Designing a minibinder against DnaA

DnaA is the protein that initiates chromosome replication in bacteria. Our target comes from Alphaproteobacteria and may represent a single domain of it.

Target sequence: MRPSDATHQMRLPLRRDGVETELDFVLSDSNRAAVTGLDAWPNAVAGPVMALCGPEGSGKSTVAGRWAEKRGAVILHGSEAAVVDPLDLEGANIVLDRAQDADDESLFHLINLAMAGGALLLVSRRAPRDWPAALPDLRSRLDALPLLVVETPDDMLLAAMLRRAFSERSIVPPEDVIDYLVRRIDRSWAAAQGVVERLDALHRPITRAAARVVLEG

Starting minibinder, 88 residues: PSRRSQRRFARALRRIERAALRSARRRGRPSEEIRSLEPLLKAAARASRRDPRLDAKIAEVLAGRLGRVKPALRRLVIRSLLPIIASY

Here is the predicted structure of the unmutated complex.
Amino acid sequence: MRPSDATHQMRLPLRRDGVETELDFVLSDSNRAAVTGLDAWPNAVAGPVMALCGPEGSGKSTVAGRWAEKRGAVILHGSEAAVVDPLDLEGANIVLDRAQDADDESLFHLINLAMAGGALLLVSRRAPRDWPAALPDLRSRLDALPLLVVETPDDMLLAAMLRRAFSERSIVPPEDVIDYLVRRIDRSWAAAQGVVERLDALHRPITRAAARVVLEG
Amino acid sequence: PSRRSQRRFARALRRIERAALRSARRRGRPSEEIRSLEPLLKAAARASRRDPRLDAKIAEVLAGRLGRVKPALRRLVIRSLLPIIASY
């Protein structure tokens, strides 16, 4: 049992506080333009409806959540728009995440509601001009929306994602393991969570050798 | 649908909320899916009272939302709501 080399790795008895906690917001080059744009919005130039897009696992929902917290916004996910009467949200700030999944009628009503008061942030993987829309008036509105983009996570953000995933399991990883993983995993939150889960499941010290075994197979 | 069935649906929504809150009970900050659940469920209950034809859509929506939190919650939504809707 001579585990002296694993002194940076600890398994705390039951620190599960992070299992259901949101990813903390991290400002990085890959999200800076979007964050800066949202901090300056709403404004008269951009109007009350803004689109935010980015690839799966880019942290776009975390960026939107930061805006929602600052503005007191209600957060809805795609098809949930159909079960909320837009008039019940009059004047509210709203985030619609997975916005491409909303039906045309619901989306059109939310856009109109925002034009009468409040602000609407539409979050999606693809830009609104690439969404299906059968209603001509909706198509026209979507094509005209201002757009902010969250890029694929840069090294700093991906390292933060990895550190967060380890922290949720009460593991303090060596920095060389973080550096190794950042260079090799897919650049998404899901990939960061997955590799850390697999490493934790080995029940062995967190080392570059263990990381290589997990990544190779 | 009968008034009894509508009351069963409303009670099932409250049971689902309580189960979701128990599943997410932690000292730390709950996830966004959980924090935004109460307003969604209030909207769903209002929509169901106004138009029970929406109940199938409500079940679909909640199964999706809560399944992203925990697969067992998706199963709870399905087992709690679909038998009521089927009785319509």
């Amino acid at each position: 049992m001579r585990p002296s080399d694993a002194t940076h790795q600890m398994r705390l008895p039951l620190r599960r506080d992070g299992v259901e906690t949101e990813l903390d917001f991290v400002l990085s080059d890959s999200n800076r333009a979007a964050v800066t744009g949202l901090d300056a919005w709403p404004n008269a130039v951009a109007g009350p409806v803004m689109a935010l897009c980015g690839p799966e696992g880019s942290g776009k929902s975390t960026v939107a959540g930061r805006w929602a917290e600052k503005r007191g916004a209600v957060i809805l996910h795609g098809s949930e728009a159909a079960v909320v009467d837009p008039l019940d949200l009059e004047g509210a700030n709203i985030v619609l995440d997975r916005a491409q999944d909303a039906d045309d009628e619901s989306l059109f009503h939310l856009i109109n509601l925002a034009m009468a008061g409040g602000a609407l942030l539409l979050v999606s993987r693809r830009a609104p001009r690439d969404w299906p829309a059968a209603l001509p008036d909706l198509r026209s509105r979507l094509d005209a929306l201002p757009l902010l983009v969250v890029e694929t996570p840069d090294d700093m953000l991906l390292a933060a994602m990895l550190r967060r995933a380890f922290s949720e399991r009460s593991i303090v990883p060596p920095e060389d393991v973080i550096d190794y993983l950042v260079r090799r995993i897919d650049r998404s939150w899901a990939a960061a969570q997955g590799v850390v889960e697999r490493l934790d499941a080995l029940h062995r010290p967190i080392t570059r050798a263990a990381a290589r075994v997990v990544l190779e197979g | 649908p009968s008034r009894r069935s509508q009351r069963r649906f409303a009670r099932a929504l409250r049971r689902i909320e309580r189960a979701a809150l128990r599943s997410a009970r932690r000292r730390g900050r709950p996830s966004e899916e959980i924090r935004s659940l109460e307003p969604l469920l209030k909207a769903a209950a209002r929509a169901s009272r106004r138009d029970p034809r929406l109940d199938a859509k409500i079940a679909e929506v909640l199964a999706g939302r809560l399944g992203r939190v925990k697969p067992a919650l998706r199963r709870l939504v399905i087992r709690s709501l679909l038998p009521i809707i089927a009785s319509y």

The site centres on a target strand carrying Ile75 and His77, a helix with Glu80 and a loop with Val83 and Val84. The binder meets it mainly through its second and third helices.

All structures and binding effects here are computed, not measured. Each mutant is built on the best design so far, the baseline, and compared with it.

Suppose Arg68Glu were introduced into the binder. What would happen to its binding?

Prediction: It would probably weaken sharply. Arg68, on helix 3, hydrogen-bonds to target His77 but sits near the like-charged target Arg98. Glutamate looks a natural fit, yet the mutant cannot be placed reliably on the target. In this arrangement, the hydrogen bond may matter more than the repulsion.

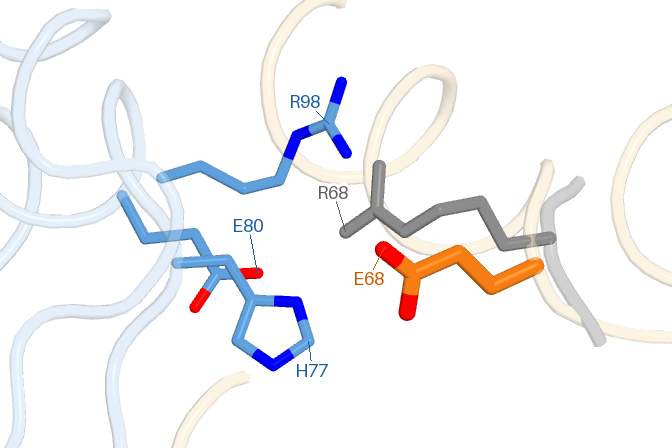
Arg68Glu overlaid on the baseline pose, with the old side chain gray, the new one orange, and target His77, Glu80 and Arg98 blue. These views use one predicted model apiece and draw its polar contacts as dashes; the text follows the consensus of the predictions, so the two can differ.

What does Ile58Pro do to binding?

Prediction: It weakens binding severely. Ile58 rests against target Val83, and no convincing complex emerges with proline, which probably both disturbs that hydrophobic contact and distorts helix 3.

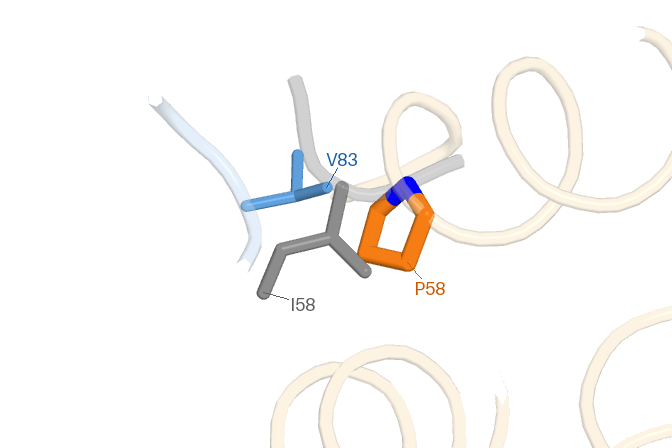
Ile58Pro beside target Val83.

True or false: Glu32Leu makes the design a weaker binder.

Prediction: False; its binding barely shifts. Glu32, on helix 2, touches target Ile75 and hydrogen-bonds to His77 and, through its backbone, Glu22. Leucine loses those bonds but lies against target Gly65 and Ile75, while a shifted pose lets binder Arg65 bond to the Ile75 backbone. The trade seems even, and the baseline stays.

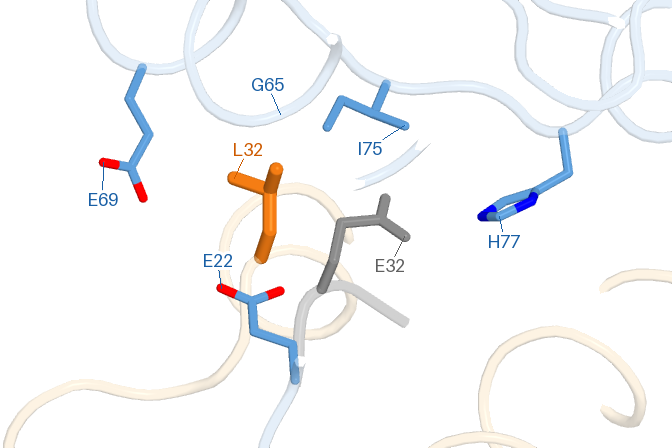
Glu32Leu with target Glu22, Gly65, Ile75 and His77.

Would one anticipate the Leu40Phe mutant to bind less well than the baseline?

Prediction: Yes, much weaker binding is anticipated. Leu40, on helix 2, leans on target Glu80. Phenylalanine leaves the binder's placement uncertain, perhaps because its ring is too bulky here.

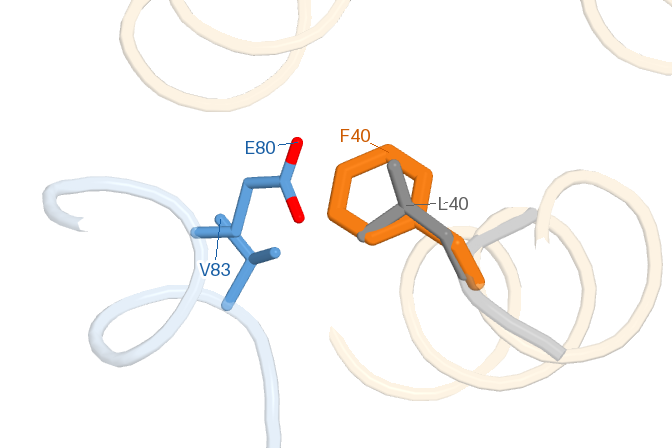
Leu40Phe overlaid on the baseline pose, near target Glu80 and Val83.

In your opinion, does Arg26Tyr push affinity up or down?

Prediction: Down, a long way. Arg26, on helix 1, lies against target Arg16, and the mutant has no dependable binding mode. That contact alone hardly explains so large a loss.

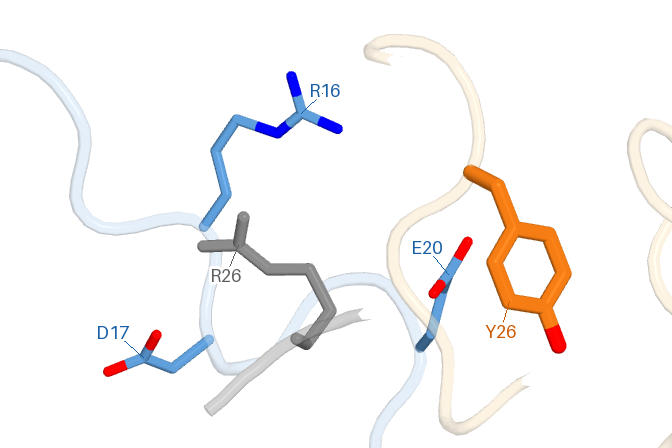
Arg26Tyr overlaid on the baseline pose, near target Arg16, Asp17 and Glu20.

Suppose the binder carried Arg14Ser. What would happen?

Prediction: Binding would probably weaken. Arg14, on helix 1, has no lasting contact with the target, yet serine makes the pose doubtful. The contacts do not say why.

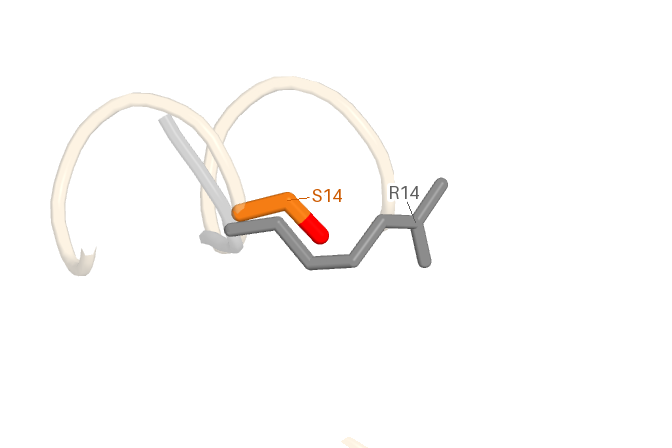
Arg14Ser overlaid on the baseline pose, with no target residue close enough to draw.

What does the Arg65Lys swap do to binding?

Prediction: It weakens binding greatly. Arg65, on helix 3, rests on target His77 and forms a salt bridge with Glu80. Lysine keeps the charge but yields no trustworthy complex, suggesting that arginine's reach and flat, hydrogen-bonding tip matter.

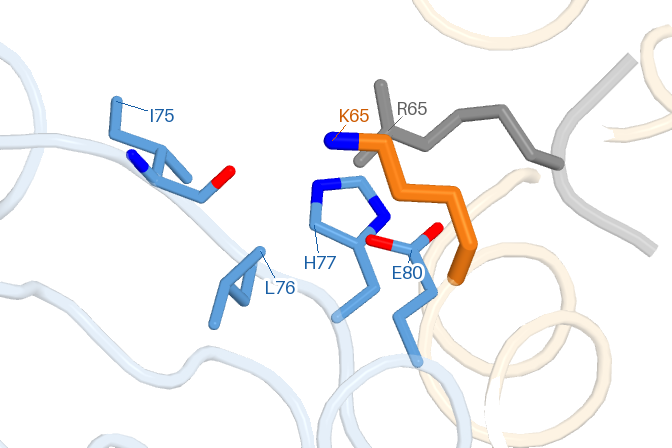
Arg65Lys overlaid on the baseline pose, near target Ile75, His77 and Glu80.

True or false: Glu32Arg + Arg50Glu weakens the binder.

Prediction: True, it becomes far weaker. Both swaps reverse charges on helix 2, where Glu32 bonds to target His77 and Arg50 grazes Asp85. No clear pose remains. Glu50 might repel that aspartate, but the swaps' effects cannot be separated.

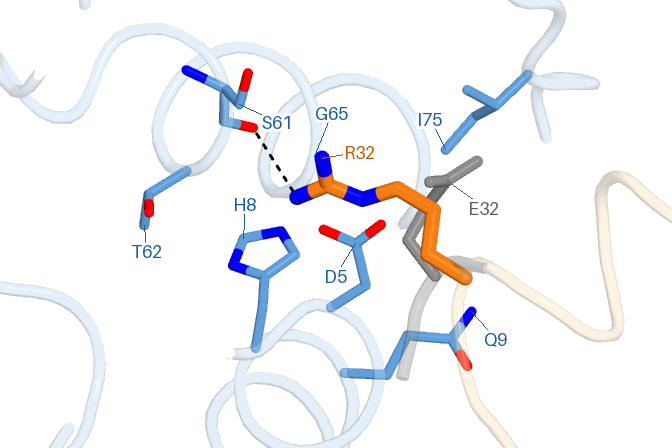
Glu32Arg with target residues including Ser61, Gly65 and Ile75.

Would one expect Glu32Tyr + Ala45Gln to bind less well than the baseline?

Prediction: No; one would expect far better binding. In place of glutamate's bonds to target Glu22 and His77, Tyr32 nestles against Ser61, Gly65, Ile75 and Asp97, hydrogen-bonding to the last. The binder shifts, and its Ser36 bonds to the target's Ile75 backbone. Binder Arg35 trades its Glu22 salt bridge for contact with Ile75, binder Val61 reaches Val83, and binder Glu33 leaves His77.

Position 45, also on helix 2, makes no steady contact before or after, so tyrosine is the likelier contributor, though it is not tested alone. Both swaps enter the baseline.

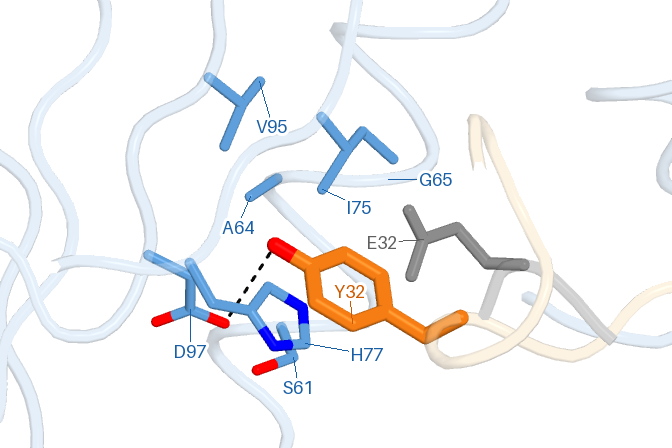
Glu32Tyr, with the old binder overlaid on the new pose, near target Ser61, Gly65, Ile75 and Asp97.

Which way would you say Tyr32Asn + Ala44Ser moves affinity?

Prediction: Steeply down. Asn32 keeps only the contact with target Ile75, while position 44, previously clear of the target, now brushes Val83. The pose shifts, bringing binder Arg46 and Arg50 against target Asp88 and Asp85 but taking binder Arg35 off Ile75. Losing the ring's broad surface is a plausible cause, though serine may contribute.

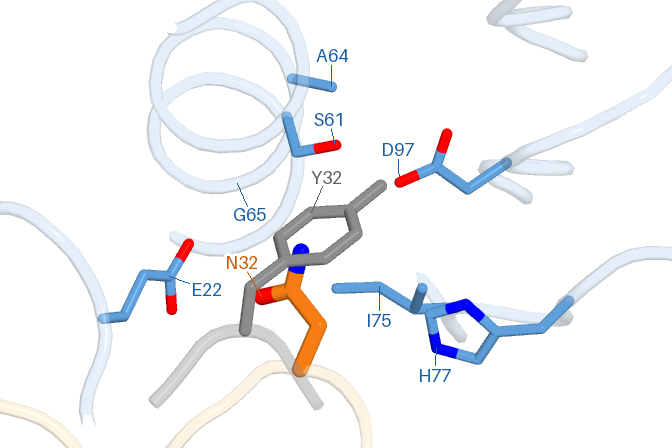
Tyr32Asn with target Ser61, Gly65, Ile75 and Asp97.

Suppose Arg68Phe were introduced. How would binding respond?

Prediction: It would probably fall a great deal. Arg68 now lies against target Arg98 despite their like charges. Phenylalanine finds no stable partner and the pose moves, so merely removing the repulsion appears insufficient.

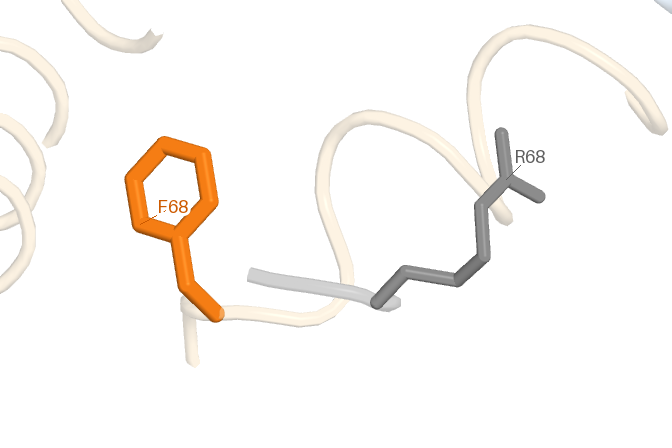
Arg68Phe, with the old binder overlaid on the new pose and no target residue close enough to draw.

What does Pro39Phe do to binding?

Prediction: It strengthens binding. Pro39, on helix 2, makes no consistent contact, whereas phenylalanine reaches target Val74, Leu76, Val84, Asp88 and Leu89. Covering this mostly hydrophobic patch apparently outweighs a cost: as the binder shifts, its Tyr32 loses target Ser61 and Asp97. The swap joins the baseline.

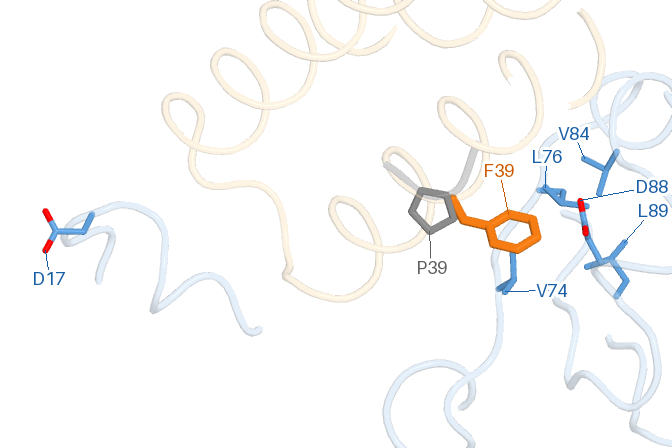
Pro39Phe with target Val74, Leu76, Val84, Asp88 and Leu89.

True or false: Ser36Ile loosens the binder's hold.

Prediction: True, and by a lot. Ser36, on helix 2, sits against target Ile75 and hydrogen-bonds to its backbone. Isoleucine lacks the hydroxyl and may crowd the strand, which could explain why no credible pose is found.

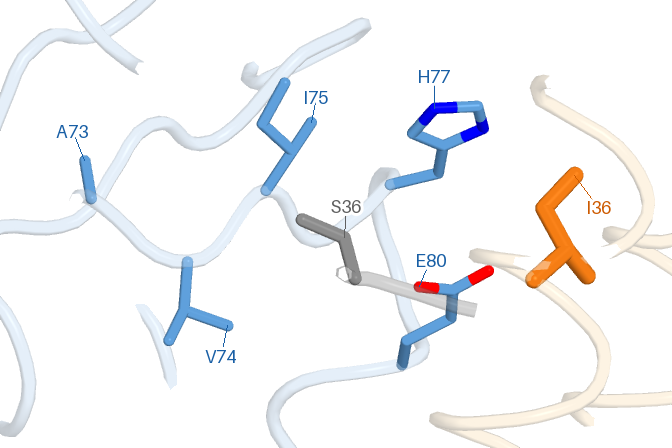
Ser36Ile overlaid on the baseline pose, near target Val74, Ile75 and His77.

Would one anticipate weaker binding from Arg46Leu + Ala47Ile?

Prediction: Yes, weaker binding is anticipated. On helix 2, Leu46 gives up arginine's salt bridge to target Asp88, and Ile47 only skims target Val83, as alanine does. The pose shifts. The lost bridge is the natural suspect, although neither swap is isolated.

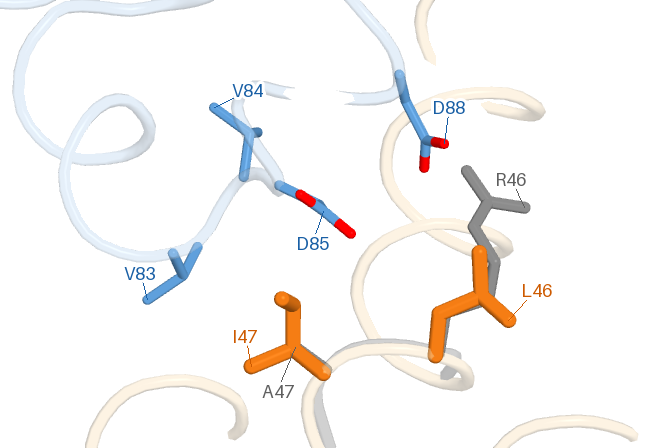
Arg46Leu + Ala47Ile with target Val83, Val84, Asp85 and Asp88.

What is your view: does Ser31His push affinity up or down?

Prediction: Neither, it seems. Both side chains at this helix 2 position merely graze target Thr21 and Glu69. A shifted pose adds a salt bridge between binder Arg26 and target Glu20 without clear benefit, so the baseline stands.

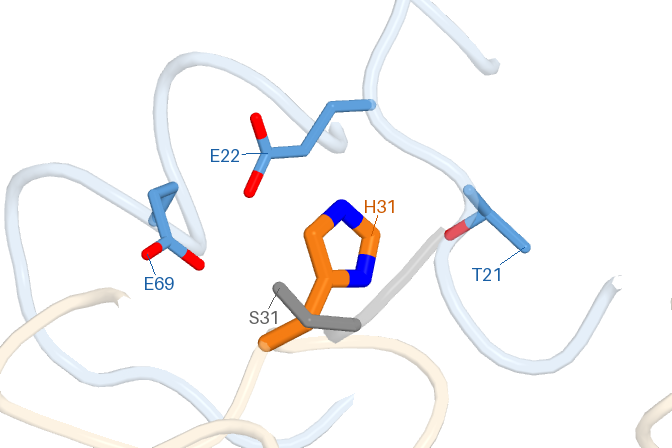
Ser31His with target Thr21, Glu22 and Glu69.

Suppose Leu40Pro were introduced. What would become of binding?

Prediction: It would probably weaken. Proline keeps leucine's contact with target Glu80 and adds Leu76, and the repositioned binder gains others, including a salt bridge from its Arg50 to Asp88. But binder Ser36 loses its bond to the Ile75 backbone. That loss, perhaps with strain in helix 2, may outweigh the gains.

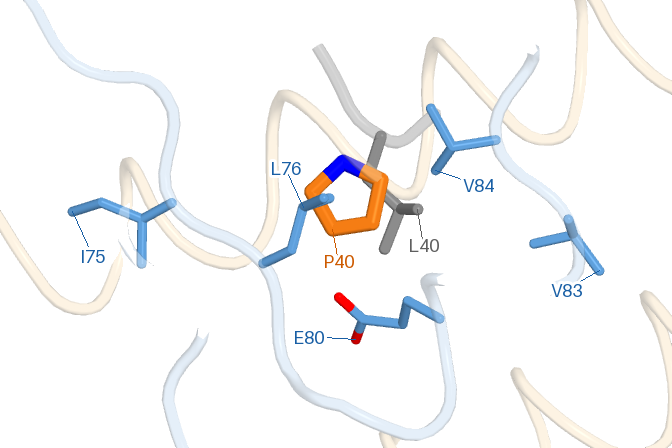
Leu40Pro with target Ile75, Leu76 and Glu80.

What does Arg68Glu do to binding on the current baseline?

Prediction: It strengthens binding. The like-charge encounter with target Arg98 becomes a salt bridge, and the swap is kept. Why does the same swap hurt the starting design? There, Arg68 hydrogen-bonds to target His77. Here the pose has moved and that bond is already gone, so glutamate plausibly has less to lose.

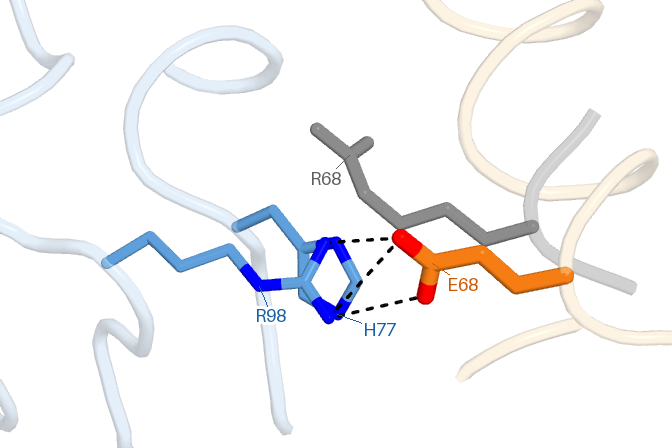
Arg68Glu with target His77 and Arg98.

True or false: Ala47Ser + Ile58Val makes a weaker binder.

Prediction: True, it becomes weaker. Ser47 turns a glancing contact with target Val83 into a hydrogen bond to its backbone, and Val58, like isoleucine, touches Val83. The pose shifts, adding polar contacts to target Glu69. These gains do not explain the decline; looser packing by valine or the cost of burying a hydroxyl might.

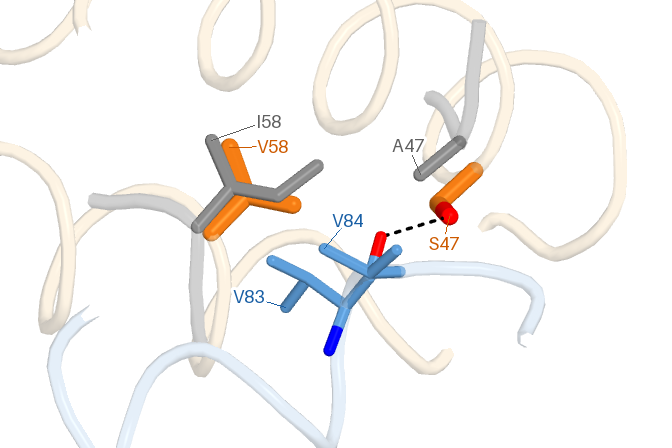
Ala47Ser + Ile58Val with target Val83 and Val84.

The best design overall carries Glu32Tyr + Pro39Phe + Ala45Gln + Arg68Glu. It is predicted to bind far better than the start, with a confidently modelled interface.

Final sequence: PSRRSQRRFARALRRIERAALRSARRRGRPSYEIRSLEFLLKAAQRASRRDPRLDAKIAEVLAGRLGEVKPALRRLVIRSLLPIIASY

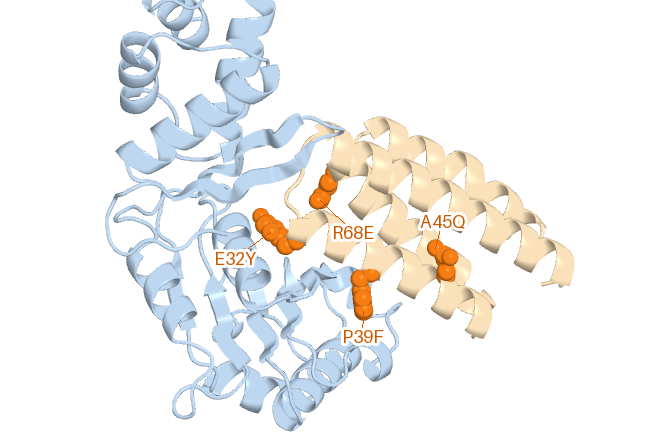
The final complex, with the target pale blue, the binder pale orange and side chains that differ from the start as orange spheres.

So what does this target want? On binder helix 2, the predictions favor aromatic rings at two positions: Tyr32 against target Gly65, Glu69 and Ile75, and Phe39 on the patch around Val74, Leu76, Val84 and Leu89. They also favor a small hydrogen-bonding Ser36 beside the target's Ile75 backbone, and leucine at 40 against Glu80. Binder Arg35, Arg46 and Arg50 pair with target Glu69, Asp88 and Asp85, though their individual worth is untested.

On helix 3, the predictions favor hydrophobic Ile58 against target Val83, Arg65 spanning the Ile75 backbone, His77 and Glu80, and Glu68 opposite Arg98, the last only with the other retained swaps in place. They argue against proline at 40 or 58, extra bulk at 36 or 40, lysine at 65, phenylalanine at 68, and the helix 1 swaps Arg14Ser and Arg26Tyr. More contacts do not always mean better predicted binding, and a rejected swap can deserve another try once the pose has changed.